The binder covered a patch of a gammaproteobacterial uracil-DNA glycosylase-like domain-containing protein where helices run into two loops. That surface offered hydrophobic side chains, a few charges, and exposed backbone available for hydrogen bonding.

Target sequence: MNVLDEIRQCRICHDSLPLGANPTIQGNNNARILIAGQAPSKNVHLTNKPFNDASGVRLRSWLNVDEESFYNPNIFAIVPMAFCYPGKGKSGDLAPPSICAQTWREELLNYFNQIELTIVIGQYAQHYHFTNFISVTEQTKQWEILLPKMIALPHPSPRNRHWLQKNTWFERDVIPTLQTTTHKIITKIK

Starting binder, a nanobody: QVQLVESGGGLVQAGGSLRLSCAASGSGGRSANMGWYRQAPGKQRDFLAVIWDGGDTKYADSVKGRFTISRDNAKNTAYLQMNSLKVEDTAVYYCAAAAVGFTIDIYWGQGTQVTVSS

Predicted structure:
């Protein structure tokens, strides 16, 4: 039984989560692109399908990938900081519980040993993956020196439209390069 | 920890040339992307050039054709050859390195002043 199977059986947080434990994770050790997300939304919890929500539509548009490629576990590992829906706060979903990454994340990242690009979405994943993290905006501005191995993105949630309106350079300059990098990796697999 | 030390800055006439060096030292810093940025007075730090671990390069449009980034992996050093310098190129020039791993650190040098006189 591999680490993914163990994670899918995890019930550590079951009694503290509003909808119980239902871990959502995608990938296998052939995956070449790792998406480090935040945590499942309520709809992801209900369907057990990563990014099966409006954020996922925007993310797939940013990568210029169709659902067939995005949900191919030999291409994309989708590994949020927490695997279970954390519940609702005042202005969105609650933060991912830290125990989830403390328990699983190092072993999980070692399991994905063929990753060519790590896409780090939002402040919680960026706090983990970047030692000197200051802000999503500053980390996202560093795409030129981080690619092709890593990139920081703002969260693709529709709630984040103000950030996108304020930071027009992101969709103009960052996204085309990300799409080219992603396409090169996918083409090599085929 | 990786430390980056820039050198080669100074005063130069418009139309002239300078070569900046960035020596990287410390453990764990090899196989890194290396890049050059600059910051003019009152402005944000701007990307100029990157040379990736595999040797591929990218340049900002403002310096393409005039600046050339290169590296010597044996010396763990990156270079920025700056030709046809303009007064507008006057800035503090910073070296950066991004090390490969599960986590990434971006390291910055202290900066070196380049002043282009008319």
């Amino acid at each position: 039984m591999n680490v993914l199977d163990e994670i899918r059986q995890c019930r550590i947080c079951h009694d503290s989560l509003p909808l119980g434990a239902n871990p959502t994770i995608q990938g296998n050790n052939n995956a070449r692109i790792l998406i480090a997300g935040q945590a499942p939304s309520k709809n992801v919890h209900l369907t057990n399908k990563p990014f099966n929500d409006a954020s996922g539509v925007r993310l797939r548009s940013w990568l210029n990938v169709d659902e067939e490629s995005f949900y191919n576990p030999n291409i994309f590992a989708i590994v949020p900081m927490a695997f279970c829906y954390p519940g609702k706060g005042k202005s969105g979903d609650l933060a991912p519980p830290s125990i989830c990454a403390q328990t699983w994340r190092e072993e999980l990242l070692n399991y994905f040993n063929q990753i060519e690009l790590t896409i780090v979405i939002g402040q919680y994943a960026q706090h983990y993956h970047f030692t000197n993290f200051i802000s999503v905006t500053e980390q996202t501005k560093q795409w030129e020196i981080l690619l092709p191995k890593m990139i920081a993105l703002p969260h693709p949630s529709p709630r984040n439209r103000h950030w996108l309106q304020k930071n027009t350079w992101f969709e103009r300059d960052v996204i085309p390069t990300l799409q080219t990098t992603t396409h090169k990796i996918i083409t090599k697999i085929k | 920890q990786v430390q980056l030390v820039e050198s080669g800055g100074g005063l130069v006439q418009a139309g002239g040339s300078l070569r900046l060096s960035c020596a990287a030292s410390g453990s764990g810093g090899r196989s890194a992307n290396m890049g050059w940025y600059r910051q003019a007075p009152g402005k944000q730090r701007d990307f100029l050039a990157v040379i990736w671990d595999g040797g591929d390069t990218k340049y900002a449009d403002s310096v393409k054709g005039r600046f050339t980034i290169s590296r010597d992996n044996a010396k763990n050093t990156a270079y920025l050859q700056m030709n046809s310098l303009k007064v507008e190129d006057t800035a503090v020039y910073y070296c950066a390195a991004a090390a490969v791993g599960f986590t990434i650190d971006i390291y910055w040098g202290q900066g070196t002043q380049v002043t282009v006189s008319s």

Every structure and effect here was computed, and none was confirmed by experiment. Numbering is sequential along each chain, with no antibody scheme.

At the start, the nanobody's N33, V50 and A98 gathered around target I145, while its W52 hydrogen-bonded to the backbone of target E144 and L147. CDR3 ran alongside target H129 to T131. Each mutant was made from the best design so far, the incumbent.

## Mutant 1: N33->G and D53->Y

N33->G in CDR1 and D53->Y in CDR2 yielded a much looser predicted binder. N33 had hydrogen-bonded to the backbone of target I145 and L147, and D53 had formed a salt bridge with target K149. Glycine has no side chain and tyrosine no charge, so either loss may have mattered, but the mutant could not be placed reliably on the target. Both changes were dropped.

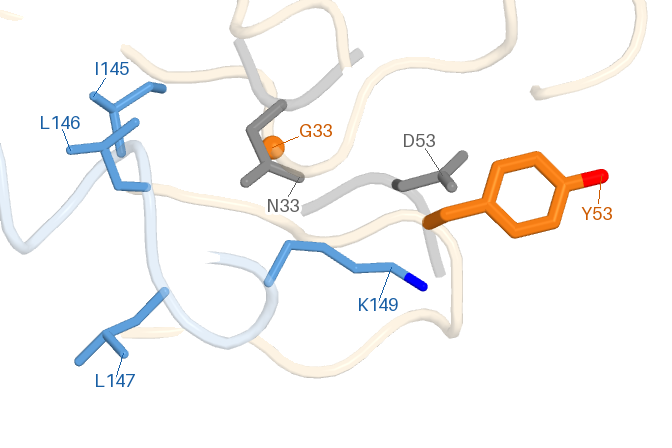
N33->G and D53->Y near target I145, L147 and K149, with old side chains gray, new ones orange and target residues blue. Dashes in these pictures mark polar contacts in a single prediction; the description keeps to bonds found in a majority of the models.

## Mutant 2: V50->K

The V50->K variant was predicted to be far weaker than the incumbent and was discarded. In CDR2, valine had rested against target I145. Lysine still touched it and added hydrogen bonds to the backbone of target E144 and L147, but binder W52 lost its bond to L147 and binder A98 lost contact with I145. Burying a charge here probably cost more than the new bonds repaid.

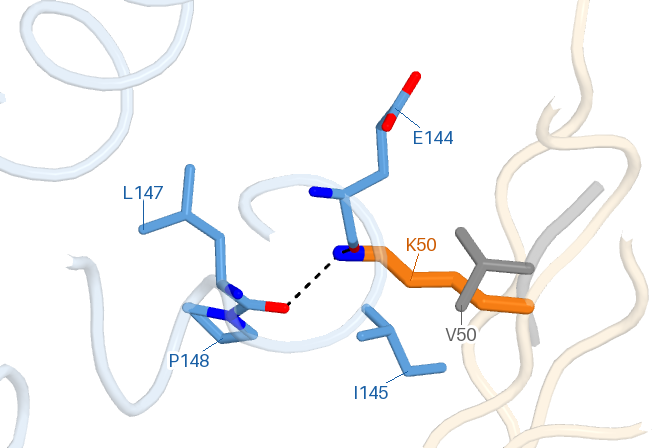
V50->K beside target E144, I145, L147 and P148.

## Mutant 3: G35->L and A96->Y

In predicted binding, G35->L in CDR1 with A96->Y in CDR3 was a large step backward, and the incumbent stayed. Both small residues had only grazed target I145. No trustworthy arrangement of the complex emerged; the added bulk may have crowded the interface or the nanobody itself.

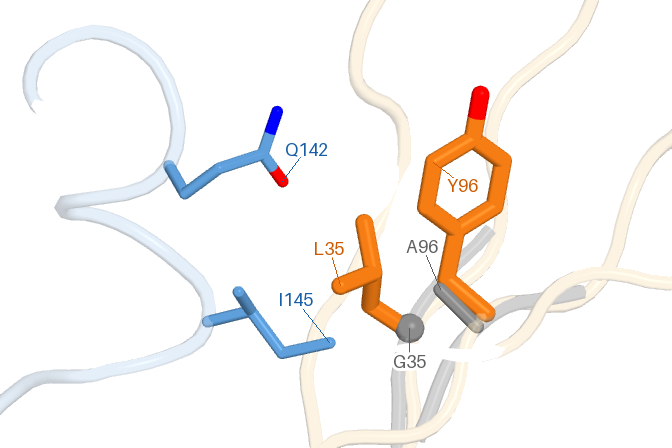
G35->L and A96->Y near target Q142 and I145.

## Mutant 4: N33->S and F102->S

With N33->S and F102->S, modelled affinity was neither gained nor lost, and neither change was kept. S33 retained a hydrogen bond to the backbone of target I145. In CDR3, S102 gave up phenylalanine's contacts with target L109, N110 and H129. Binder A98 and V100 also lost packing, while T103 gained a bond to target T131. Either that bond compensated or the lost contacts were worth little.

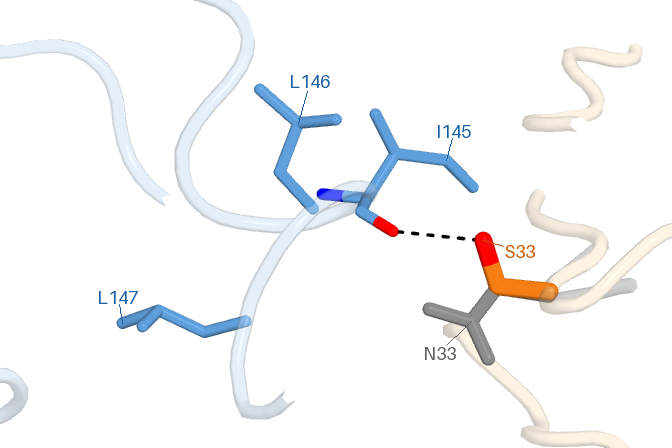
N33->S beside target I145, L146 and L147.

## Mutant 5: V100->I

The computed effect of V100->I on binding was favorable, making this mutant the incumbent. Both side chains at this CDR3 position lay against target K149, and binder F102 lost its backbone bond to target H129. Isoleucine's extra carbon may have covered the lysine's hydrocarbon stem better, but the contacts alone did not explain the gain.

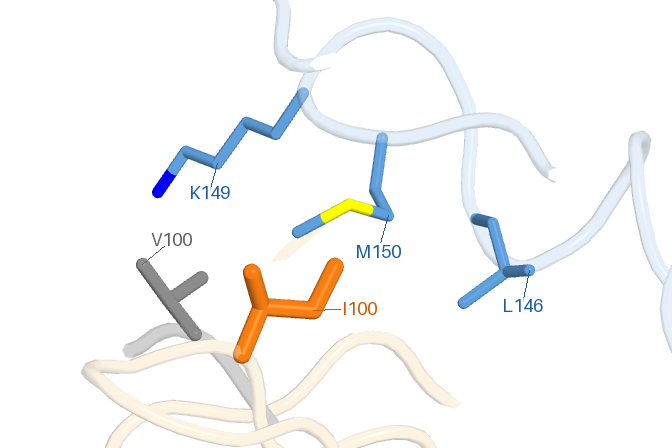
V100->I near target L146, K149 and M150.

## Mutant 6: A98->D and I104->F

The CDR3 pair A98->D and I104->F came out strongly unfavorable for predicted binding and was dropped. A98 had touched target I145, and I104 had nestled against target F130 and M150. The mutant had no dependable docked position. A charge beside a hydrophobic residue and an oversized ring were both plausible causes.

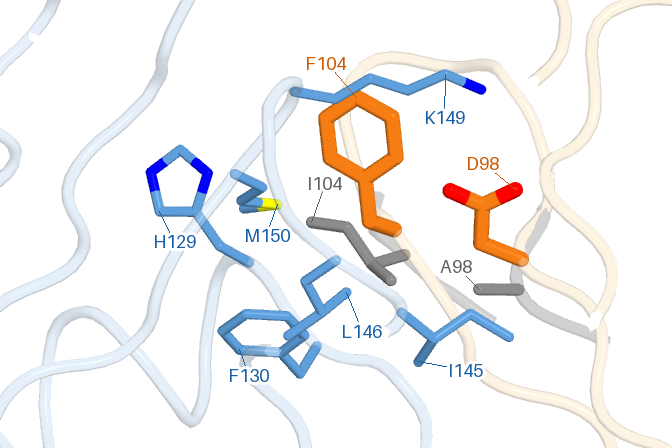
A98->D and I104->F among target F130, I145, L146 and M150.

## Mutant 7: I106->R

I106->R, applied to the incumbent's CDR3, yielded a far looser modelled binder and was rejected. Isoleucine had leaned on target Q142 and L146; arginine kept only Q142. Binder D53 also lost its salt bridge, and binder A98 its contact with target I145. A long, charged side chain apparently suited this hydrophobic spot poorly and unsettled the wider interface.

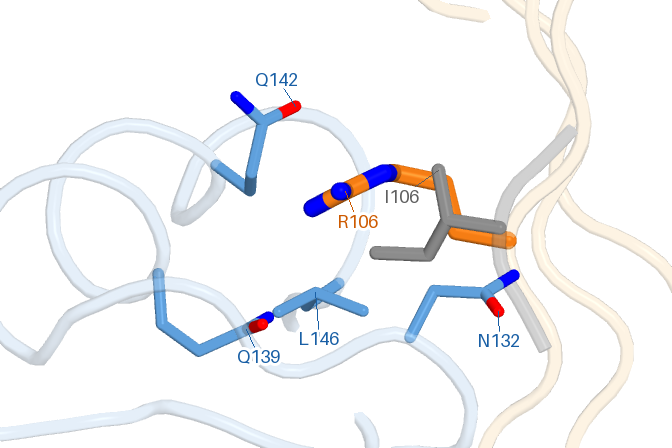
I106->R near target N132, Q139, Q142 and L146.

## Mutant 8: F102->H

The F102->H variant was predicted to be neither stronger nor weaker, so phenylalanine stayed. Histidine preserved the packing against target L109 and N110, added a hydrogen bond to N110, and bonded through its backbone to target H129. The extra bonds may merely have replaced bonds to water.

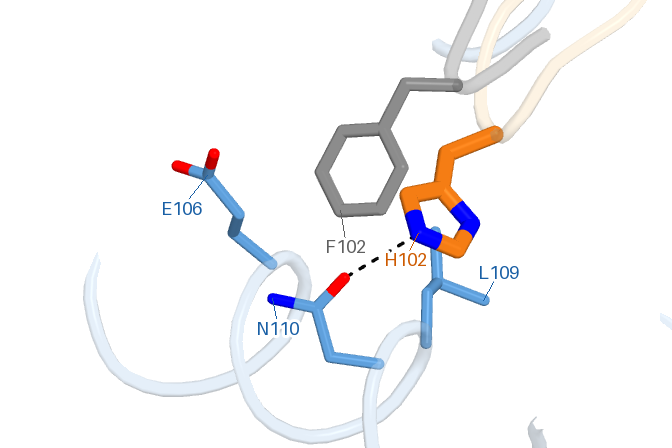
F102->H beside target E106, L109 and N110.

## Mutant 9: K58->R

For computed binding, K58->R in CDR2 was neither a gain nor a loss, and it was not adopted. Arginine settled against target W143 and T177, which lysine had only brushed, and binder V50 gained contact with target E144. That additional contact seemed to be worth little.

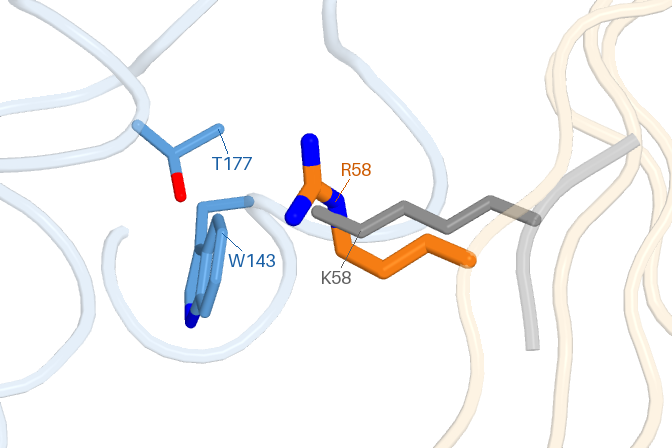
K58->R near target W143 and T177.

## Mutant 10: I104->W and D105->Y

As a result of I104->W and D105->Y, predicted affinity fell, and the incumbent held. W104 kept the backbone pairing with target H129 and T131 and extended its packing to target L146 and K149. Y105 still touched T131 but lost aspartate's hydrogen bond to it. That loss or the strain of fitting two large rings could have outweighed the added packing.

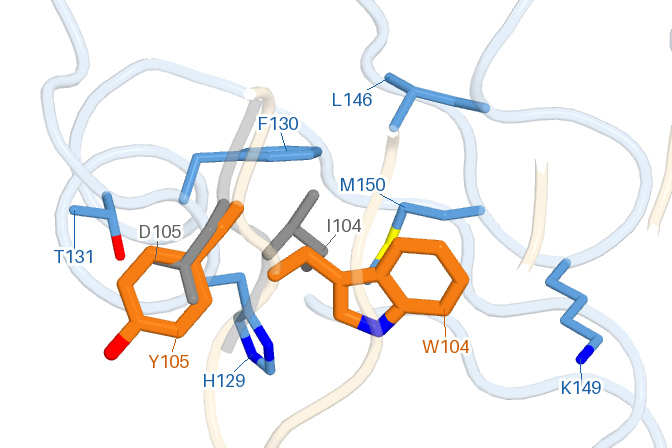
I104->W and D105->Y among target H129, F130, T131 and M150.

## Mutant 11: G35->I, F102->V and I106->Q

The modelled effect of G35->I, F102->V and I106->Q on binding was severely detrimental, and all were discarded. No reliable complex was available to show new contacts. Binder position 102 had tolerated other residues, so suspicion fell on bulk at 35, near target I145, and the loss of isoleucine at 106, against target Q142 and L146.

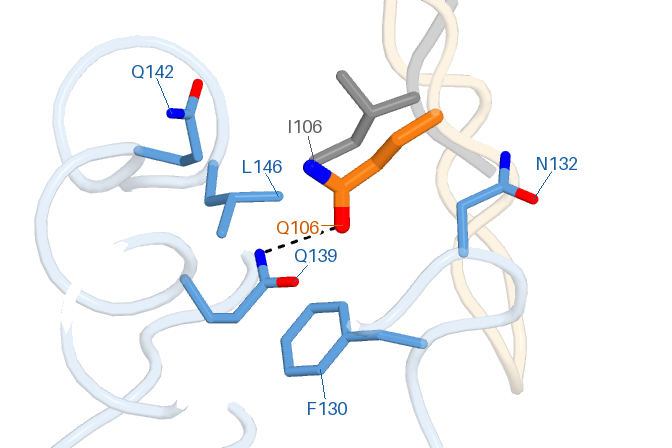
I106->Q near target F130, N132, Q142 and L146.

## Mutant 12: T103->H

T103->H in CDR3 registered as favorable for predicted binding and joined V100->I in the incumbent. Threonine had skimmed target Y128, H129 and T131. Histidine lay against Y128 and hydrogen-bonded to its backbone, while binder F102 regained its backbone bond to H129. The polar ring probably bridged a gap that threonine was too short to cross.

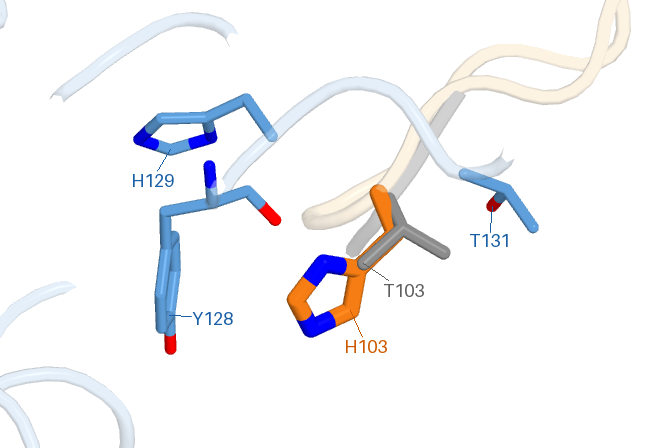
T103->H beside target Y128, H129 and T131.

## Mutant 13: A97->D and G101->D

Applying A97->D and G101->D to CDR3 yielded a looser predicted binder, which was set aside. Before and after, these positions made only glancing contact with target I145 and M150, respectively. Binder Q44 gained a hydrogen bond to target K141, but binder I104 lost a backbone bond to target T131. Two new negative charges near hydrophobic residues may have disturbed the loop.

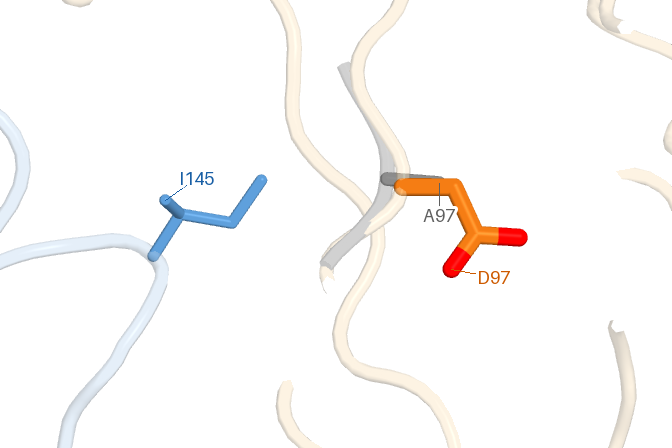
A97->D near target I145.

## Mutant 14: N33->L and K58->N

The variant carrying N33->L and K58->N was computed to be much the weaker binder and was dropped. L33 touched target I145 but could not supply asparagine's hydrogen bonds, and N58 lost lysine's contact with target W143. Despite new packing nearby, binder W52 lost both bonds to the target backbone and D53 its salt bridge. Hydrophobic contact seemed a poor substitute for this polar network, though neither change was tested alone.

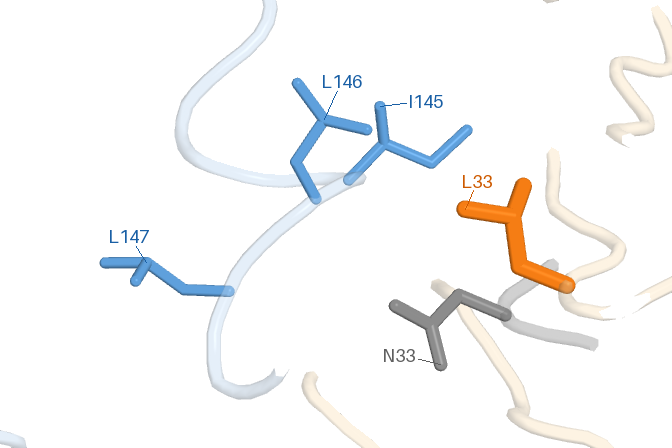
N33->L beside target I145, L146 and L147.

## Mutant 15: S31->N, W52->Y and I104->T

In predicted binding, S31->N, W52->Y and I104->T together improved on the incumbent, and all were carried forward. Position 31 in CDR1 made no lasting contact either way. Y52 kept the bond to the backbone of target E144 but let go of target L147 and P148. T104 preserved the backbone pairing and the packing against target F130 and M150.

Binder H103 gained a hydrogen bond to target E106, and binder I106 a backbone bond to target N132, while binder N33 and K58 shed contacts. The smaller threonine may have let CDR3 settle better, but no single change could be credited.

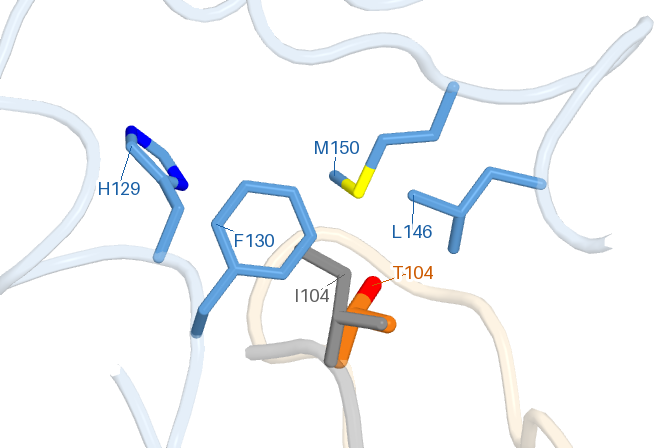
I104->T among target H129, F130, L146 and M150.

## Mutant 16: G101->F and I106->L

With G101->F and I106->L, much of the expected affinity was lost, and neither was kept. F101 found no stable partner where glycine had grazed target M150. L106 still touched target Q142, but traded target L146 for I145 and lost the backbone bond to target N132. Isoleucine's shape may have mattered, or the loop may have needed glycine's flexibility.

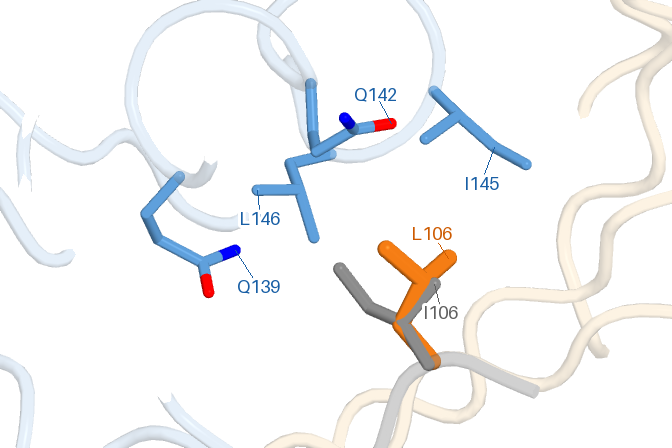
I106->L near target Q139, Q142, I145 and L146.

## Mutant 17: K58->L and D105->R

The predicted effect of K58->L and D105->R on binding was favorable, and both entered the incumbent. Lysine had hardly reached target T177, whereas leucine rested against target E144. R105 gave up aspartate's hydrogen bond and packing with target T131, and binder F102 gained contact with target N110. Leucine's packing may have outweighed the lost bond, but the two contributions were not separated.

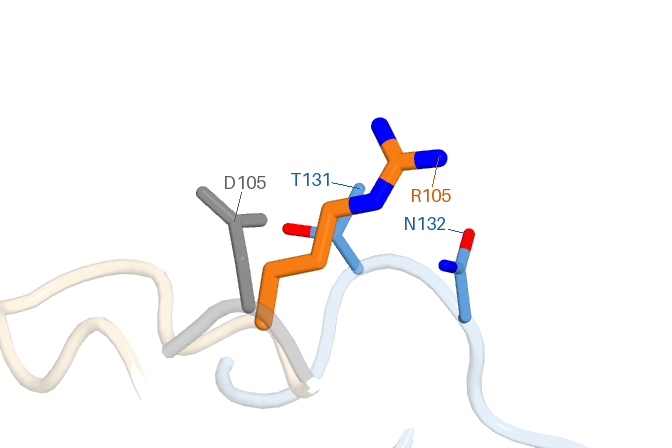
D105->R near target T131 and N132.

## What this target wants

Mutant 17 was the best design overall, predicted to bind far better than the start. It carried S31->N, W52->Y, K58->L, V100->I, T103->H, I104->T and D105->R.

Final sequence: QVQLVESGGGLVQAGGSLRLSCAASGSGGRNANMGWYRQAPGKQRDFLAVIYDGGDTLYADSVKGRFTISRDNAKNTAYLQMNSLKVEDTAVYYCAAAAIGFHTRIYWGQGTQVTVSS

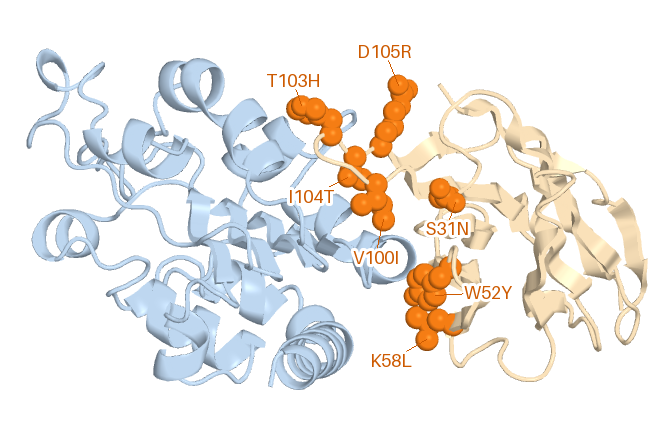
The whole final complex, with the target pale blue, the binder pale orange and side chains that differ from the start as orange spheres.

The predictions favored a binder that gripped two stretches of target backbone. Along target Y128 to T131, that meant histidine at binder position 103 and a compact residue at 104, threonine or isoleucine, pairing backbone to backbone. At target E144 and I145, it meant a small hydrogen-bonding side chain at binder 33 and an aromatic donor at 52.

Around those bonds, they favored well-fitted hydrophobic residues: binder V50 and A98 against target I145, binder I106 against target Q142 and L146, and binder I100 against target K149, which also paired with binder D53. Only the gains at 100 and 103 were isolated by single changes. Binder position 102 was tolerant, and L58 and R105 were favored as a pair.

The predictions argued most directly against long, positively charged side chains at binder 50 and 106. From combined changes, they also cautioned against bulk at 35, 96 and 104, aspartate at 97 or 98, replacing G101 or I106, and removing the polar contacts at 33 and 53.